Engineer: This site on Immunity protein 26, from Paenibacillus sp. 1_12, mixes lysines and acidic residues with exposed methionine, leucine and aromatic side chains. How does an 86-residue minibinder satisfy both kinds of chemistry?

The target sequence is: MKVRCRDVVNPSKGTRFMALTRNTEYVVLSMEFYGDSLFAKSKGDFIIYRIIDDDNLLKPYPASIFEICSNRLSSCWVCYRNKDDAMQVLPQEWAYNGFWEQYYNDEPNALLKFDLAKKQIYSEIDN

The starting binder is: SKYEKAKKLVVKLLNLSEKELENTVDSMVEKDSDDDEIYEFVKDQGEKNPDSFKSFYPGKDATMDDVIDYAFDEMEILFMARKAKK

This is the structural model for those sequences.
């Protein structure tokens, strides 16, 4: 799934996302769907896309500031939910409790799982 | 490392020492701090140092609130990475 940035303003806070560029296309690597959540509200939407931003960092952004420009879901995506957490749509190899903590801690197995699924998602965008 | 990269960004944006930031992140992990507590720390540090971000983002029309939100995202990375080592 690929999205185009329509706006760089957080809809809830009115602040600017410093690492996004209007009219730039981004590849969605995962999605999160929240109910009543202070985290999602602070990010600007209850639907969150995780993308690699202009600083080359994987970060959560509100879906509402993007326009979908390629609507095909990745073949590696599954639904995953841990207890009362947000439902996630993400690569199967990432669908376990603690993956994101391991990823941000540079754990070798998490980095490998991340890179393999990222390459798969990007290849599907290009055909 | 993602932890070291995020630490250097927050140190510059909020004009903190690395040791002060590391001790704060360790305390937040021990207390299992929520997002509001982390945000309030970042906000308080940004307000104490209102010009620190200008050397990091020259020529951008960023406000202090924009920088606080950016630094908060980096603090979440520090928290998650440190939590994994626990």
């Amino acid at each position: 799934m690929k999205v185009r940035c329509r706006d760089v303003v957080n809809p809830s806070k009115g602040t600017r996302f410093m690492a996004l560029t209007r009219n730039t296309e981004y590849v969605v690597l995962s999605m999160e769907f929240y109910g009543d959540s202070l985290f999602a509200k602070s990010k600007g939407d209850f639907i969150i896309y995780r993308i690699i931003d202009d600083d080359n960092l994987l970060k959560p952004y509100p879906a509402s500031i993007f326009e979908i420009c390629s609507n095909r879901l990745s073949s590696c995506w599954v639904c995953y939910r841990n207890k009362d957490d947000a439902m996630q749509v993400l690569p199967q190899e990432w669908a376990y409790n603690g993956f994101w903590e391991q990823y941000y801690n540079d754990e070798p197995n998490a980095l490998l799982k991340f890179d393999l699924a990222k390459k798969q998602i990007y290849s599907e965008i290009d055909n | 490392s993602k932890y070291e990269k995020a630490k250097k960004l927050v140190v510059k944006l909020l004009n903190l020492s690395e040791k002060e930031l590391e001790n704060t992140v360790d305390s937040m992990v021990e207390k299992d701090s929520d997002d509001d507590e982390i945000y309030e720390f970042v906000k308080d540090q940004g307000e104490k140092n209102p010009d620190s971000f200008k050397s990091f983002y020259p020529g951008k029309d960023a406000t202090m609130d924009d920088v606080i939100d950016y630094a908060f995202d980096e603090m979440e990375i520090l928290f998650m990475a440190r939590k994994a080592k626990k």

Analyst: It starts mainly with helix 5, which offers acidic groups along one stretch and nonpolar ones toward its end. All structures and outcomes here are computed, and none has been confirmed by experiment. Each design is compared with the reference, the best so far.

Engineer: Would you expect D73A in the binder to destabilise the complex?

Analyst: Yes, the complex is likely destabilised, and severely. Asp73, on helix 5, forms a salt bridge with target Lys43 and rests against target Lys59. With alanine, no reliable binding arrangement emerges, which suggests these lysines need a negative charge nearby.

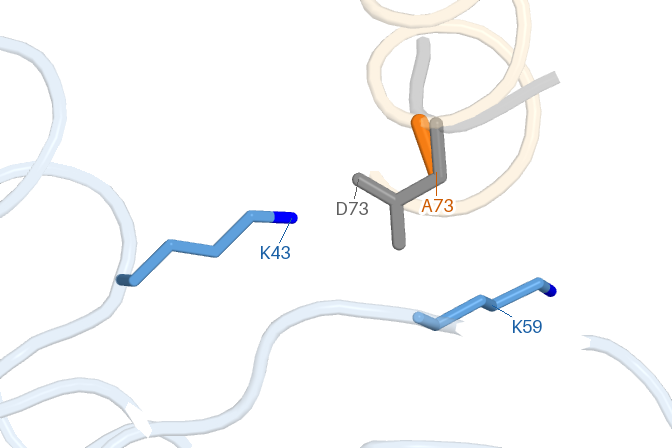
D73A beside target Lys43 and Lys59, with the old side chain gray, the new one orange and target residues blue. Each close-up shows one of several predicted models, with close polar atoms joined by dashes; some don't hold up in repeat predictions, and the text doesn't count them.

Engineer: Would Y3L hurt the binder's grip on the target?

Analyst: Yes, it is predicted to weaken binding. Tyr3, on helix 1, only grazes target Tyr104, whereas leucine lies against Tyr104 and Asn105. But binder Ala81 and Ala84 lose Asn105, and Lys2 loses its packing with target Asp106. The leucine may gain contact at its neighbours' expense.

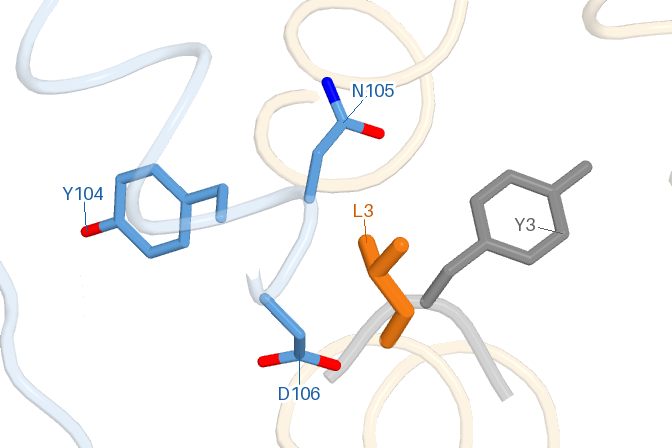
Y3L with target Tyr104, Asn105 and Asp106.

Engineer: Predict the consequence of Y70K+M80L for target engagement.

Analyst: Probably weaker engagement. On helix 5, Tyr70 touches target Met18 and hydrogen-bonds to target Asp55. Lysine makes a salt bridge with Asp55, but gives up Met18 and brings positive charge close to target Lys59. Leu80 keeps methionine's contacts with target Glu101 and Tyr104 but loses Trp100. Charge repulsion is plausible, though this pair cannot separate the causes.

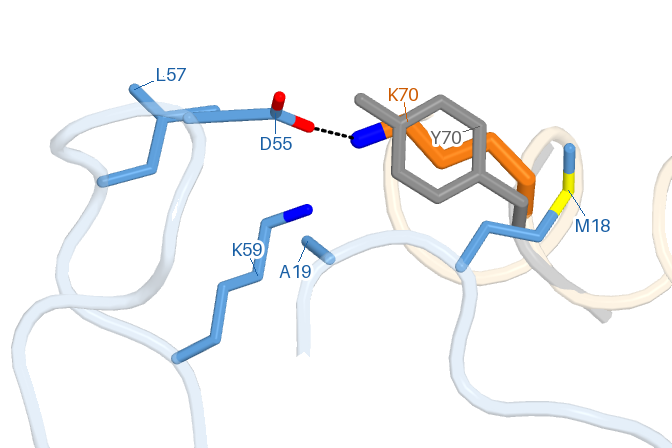
Y70K with target Met18, Asp55, Leu57 and Lys59.

Engineer: Is binding lost with D66A+A81S?

Analyst: Yes, predicted binding declines steeply, leaving no dependable pose. Both sit on helix 5. Asp66 hydrogen-bonds to the backbone of target Arg16 and touches Met18, while Ala81 nestles against target Tyr104 and Asn105. Alanine cannot make that side-chain bond, and serine adds polarity to a close contact. Either could be responsible.

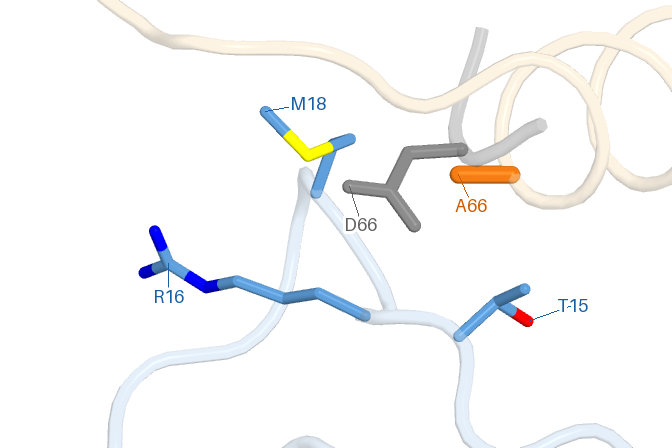
D66A with target Thr15, Arg16 and Met18.

Engineer: Would you expect E74M to destabilise the complex?

Analyst: No, the complex is likely stabilised, and this becomes the reference. Glu74, on helix 5, pairs with target Lys59; methionine instead lies against target Leu57. Binder Asp73 now bridges to Lys59 as well as Lys43, and binder Lys5 hydrogen-bonds to the backbone of target Asp55. The binder seems to gain a hydrophobic contact without leaving the lysine unpaired.

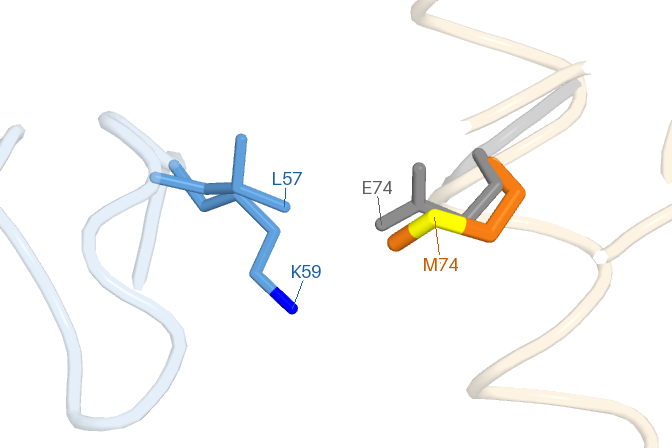
E74M with target Leu57 and Lys59.

Engineer: Would M80F hurt the grip?

Analyst: Yes, it should weaken binding considerably. Phenylalanine keeps target Glu101 and Tyr104 but loses Trp100, and binder Asp73 loses its bridge to target Lys59. A rigid ring may fit poorly here and shift the helix.

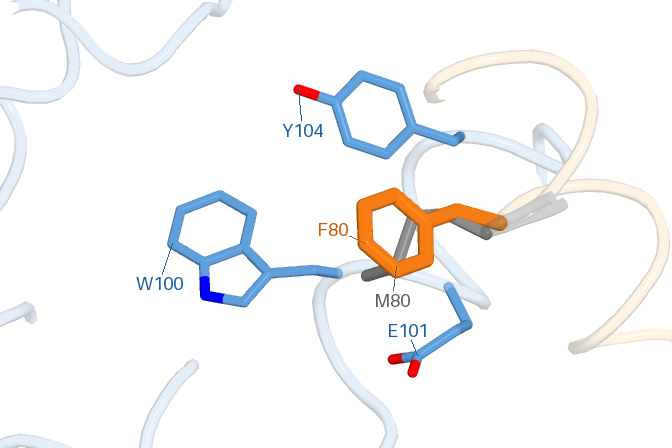
M80F with target Trp100, Glu101 and Tyr104.

Engineer: What does K85Q do to target engagement?

Analyst: Probably stronger engagement, so it joins E74M in the reference. Lys85, at the end of helix 5, merely leans on target Asn105. Glutamine keeps that contact and adds a hydrogen bond, plausibly because one amide is a good partner for another.

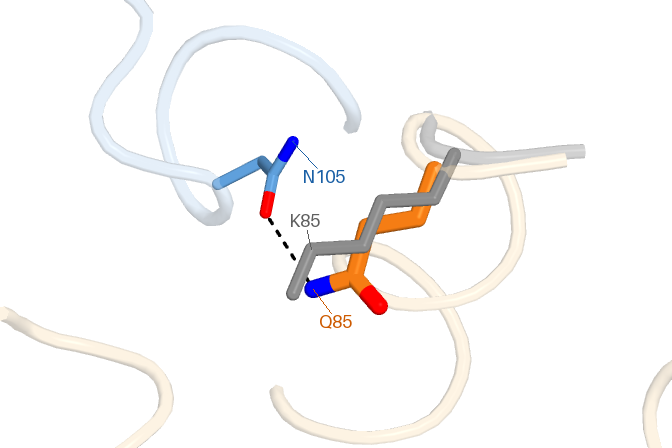
K85Q with target Asn105.

Engineer: Is binding lost with D73L+A81L?

Analyst: Yes, predicted binding falls sharply, with no trustworthy placement. Leu73 removes the charge that pairs with target Lys43 and Lys59, and Leu81 adds bulk where alanine meets target Tyr104 and Asn105. Given D73A, the lost charge could be enough, so the effect of A81L remains unknown.

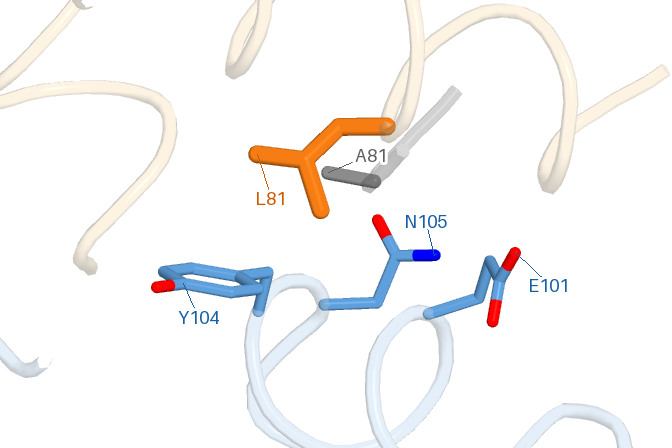
A81L with target Glu101, Tyr104 and Asn105.

Engineer: Would you expect D35P+V67A to destabilise the complex?

Analyst: No, it is likely stabilised, and both mutations enter the reference. Asp35, on helix 3, hardly reaches target Phe39, whereas proline's nonpolar ring sits against Leu38 and Phe39. On helix 5, Ala67 gives up valine's contact with target Met18, which binder Tyr70 also leaves. Meanwhile binder Lys60 reaches Met18, Asp34 meets target Leu38, and Tyr39 meets target Lys13. The binder appears to resettle, and neither mutation can take sole credit.

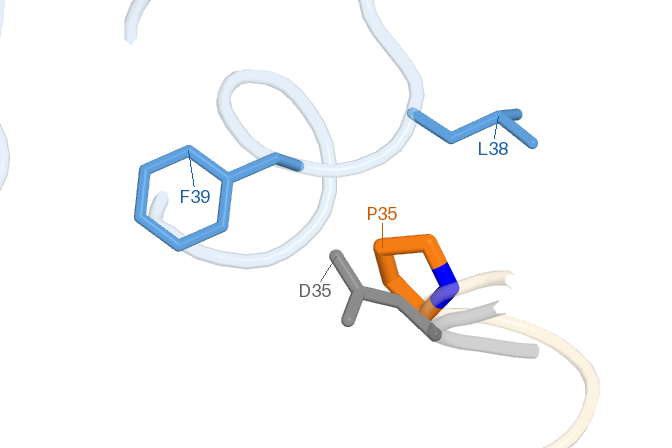
D35P with target Leu38 and Phe39.

Engineer: Would D32G+S55K hurt the grip?

Analyst: No, binding is expected to hold steady, and the reference stands. Neither loop position 32 nor position 55 on helix 4 has lasting target contact, before or after. Binder Lys60 loses its hydrogen bond to the backbone of target Met18, at no evident cost.

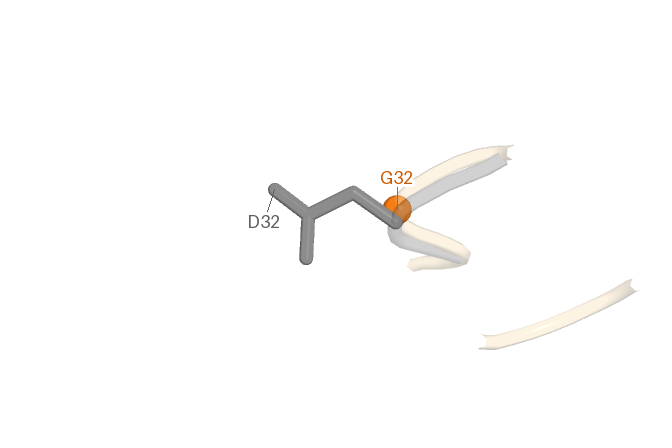
D32G, with no target residue near enough to draw.

Engineer: Predict the consequence of D61Q.

Analyst: Probably no change in engagement, so it is not kept. This binder loop residue hydrogen-bonds to target Arg16 through its own backbone, which glutamine supplies just as aspartate does.

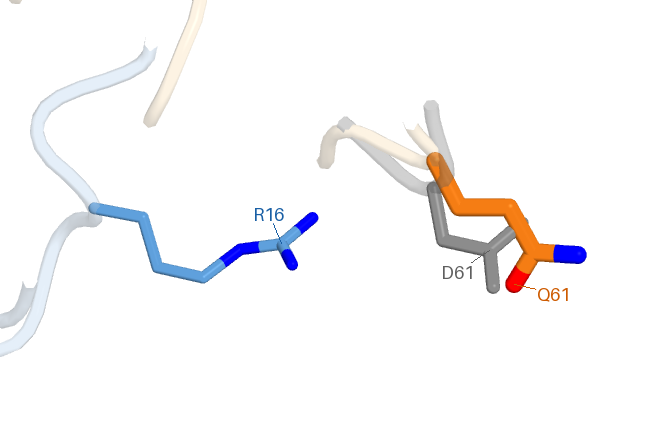
D61Q with target Arg16.

Engineer: Is binding lost with Y70H?

Analyst: Yes, predicted binding declines. Tyr70 hydrogen-bonds to target Asp55, while the shorter histidine only brushes target Lys59. Binder Tyr57 loses its bond to Asp55 too. Since the design with Lys70 also fares worse despite reaching Asp55, tyrosine's combination of length, ring and neutral hydroxyl may be what suits this spot.

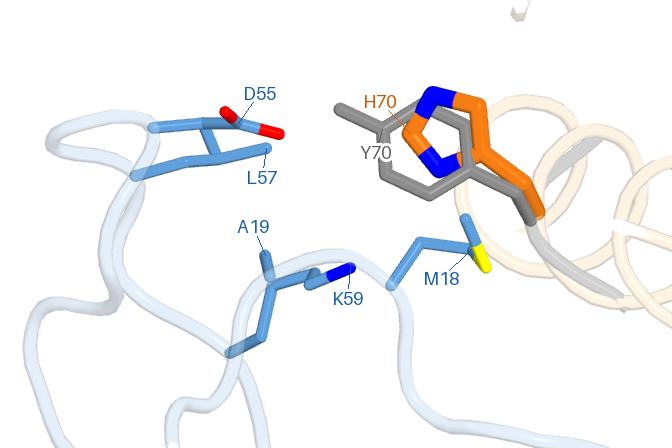
Y70H with target Met18, Asp55, Leu57 and Lys59.

Engineer: Would you expect M80L alone to destabilise the complex?

Analyst: No, stability likely stays the same, and Met80 remains. Leucine touches target Glu101 and Tyr104, as methionine does in the current reference. Binder Tyr57 loses its bond to target Asp55 and Lys60 leaves target Met18, apparently harmlessly. This points to Y70K as the liability in the earlier pair, although the reference has since changed.

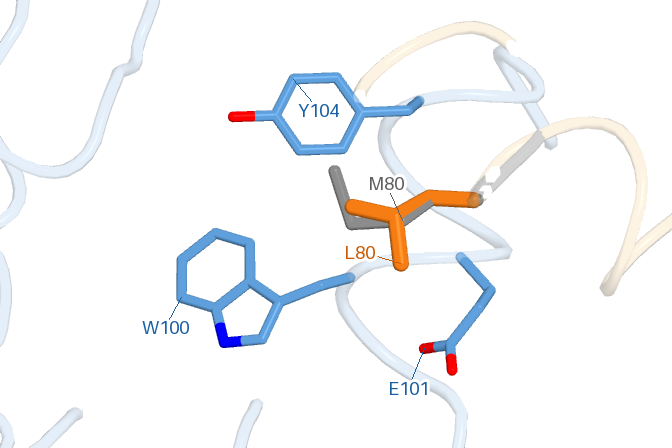
M80L with target Trp100, Glu101 and Tyr104.

Engineer: Would M80Y hurt the grip?

Analyst: Yes, it is predicted to weaken binding greatly. Tyrosine still touches target Glu101 and Tyr104, and binder Tyr57 and Lys60 lose the same contacts as with leucine, so contacts do not explain the difference. Taken with phenylalanine, it suggests that aromatic rings are the wrong shape here.

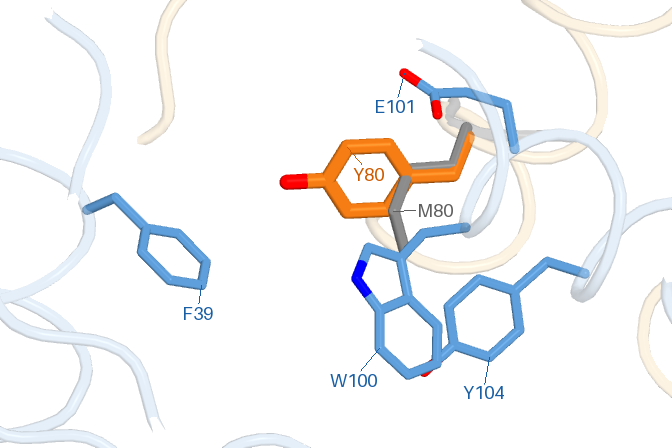
M80Y with target Phe39, Trp100, Glu101 and Tyr104.

Engineer: What about engagement with E76L+M80L?

Analyst: Probably no change, and neither mutation is adopted. Glu76, on helix 5, forms a salt bridge with target Lys43; leucine only skims Lys43 and Phe39. Leu80 keeps target Glu101 and Tyr104, and binder Phe72 gains contact with target Ser42. This bridge looks dispensable, perhaps because binder Asp73 also serves Lys43.

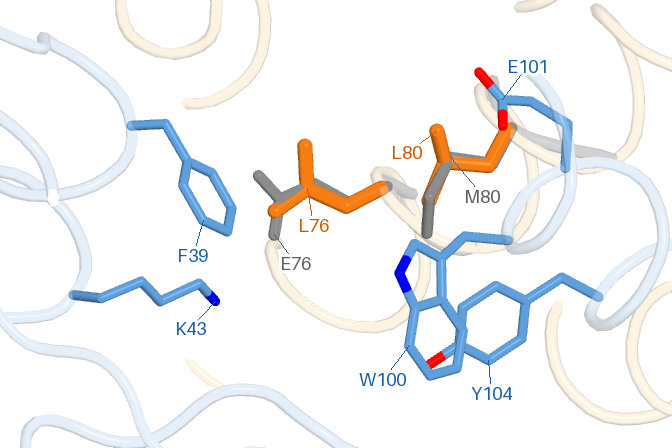
E76L+M80L with target Phe39, Lys43, Trp100, Glu101 and Tyr104.

Engineer: Is binding lost with Y57F?

Analyst: No, it is predicted to be preserved, with no gain to carry forward. Tyr57, in a binder loop, touches target Met18 and hydrogen-bonds to Asp55. Phenylalanine retains only Met18, while binder Lys60 swaps its hydrogen bond to Met18 for one to target Arg16. The hydroxyl seems optional.

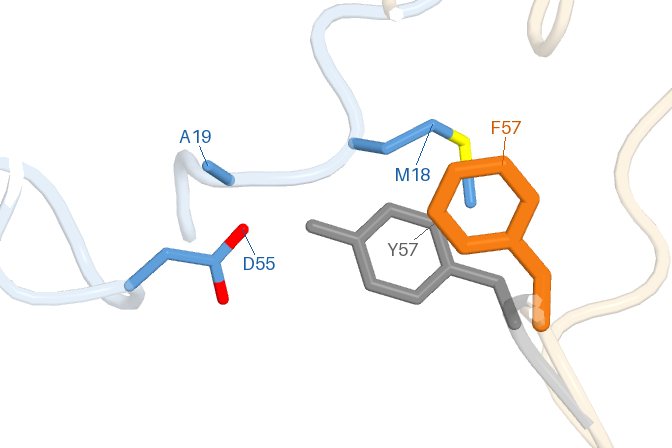
Y57F with target Met18, Ala19 and Asp55.

Engineer: Which design comes out best overall?

Analyst: The one carrying D35P+V67A+E74M+K85Q. It is predicted to bind far better than the start, with a confidently modelled interface.

Its sequence is: SKYEKAKKLVVKLLNLSEKELENTVDSMVEKDSDPDEIYEFVKDQGEKNPDSFKSFYPGKDATMDDAIDYAFDMMEILFMARKAQK

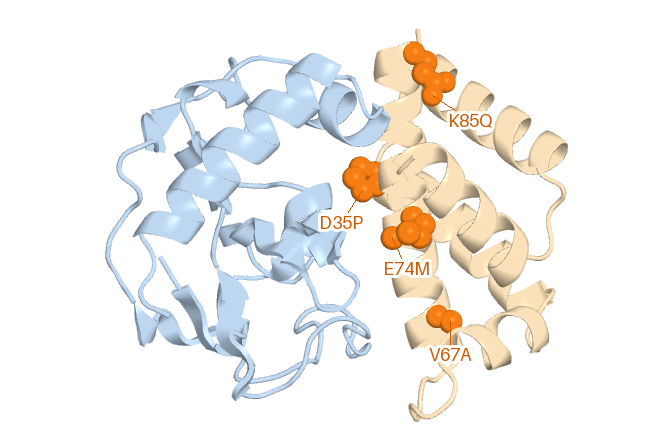
The final complex, with the target pale blue, the binder pale orange and side chains that differ from the start as orange spheres.

Engineer: So what does this target want from a binder?

Analyst: The predictions favor helix 5 as the main contact, with aspartate at 73 for target Lys43 and Lys59, and tyrosine at 70 for target Asp55. They favor methionine at 74 against target Leu57, methionine or leucine at 80 against target Tyr104, and glutamine at 85 for target Asn105. Proline at 35, facing target Leu38 and Phe39, is favored together with alanine at 67. Asp66 and Ala81 are prudent to keep, though neither is tested alone.

Binder positions 32, 55, 57, 61 and 76 tolerate the substitutions tried. The predictions argue against removing the charge at 73, placing an aromatic ring at 80, putting leucine at 3, or using histidine, and probably lysine, at 70.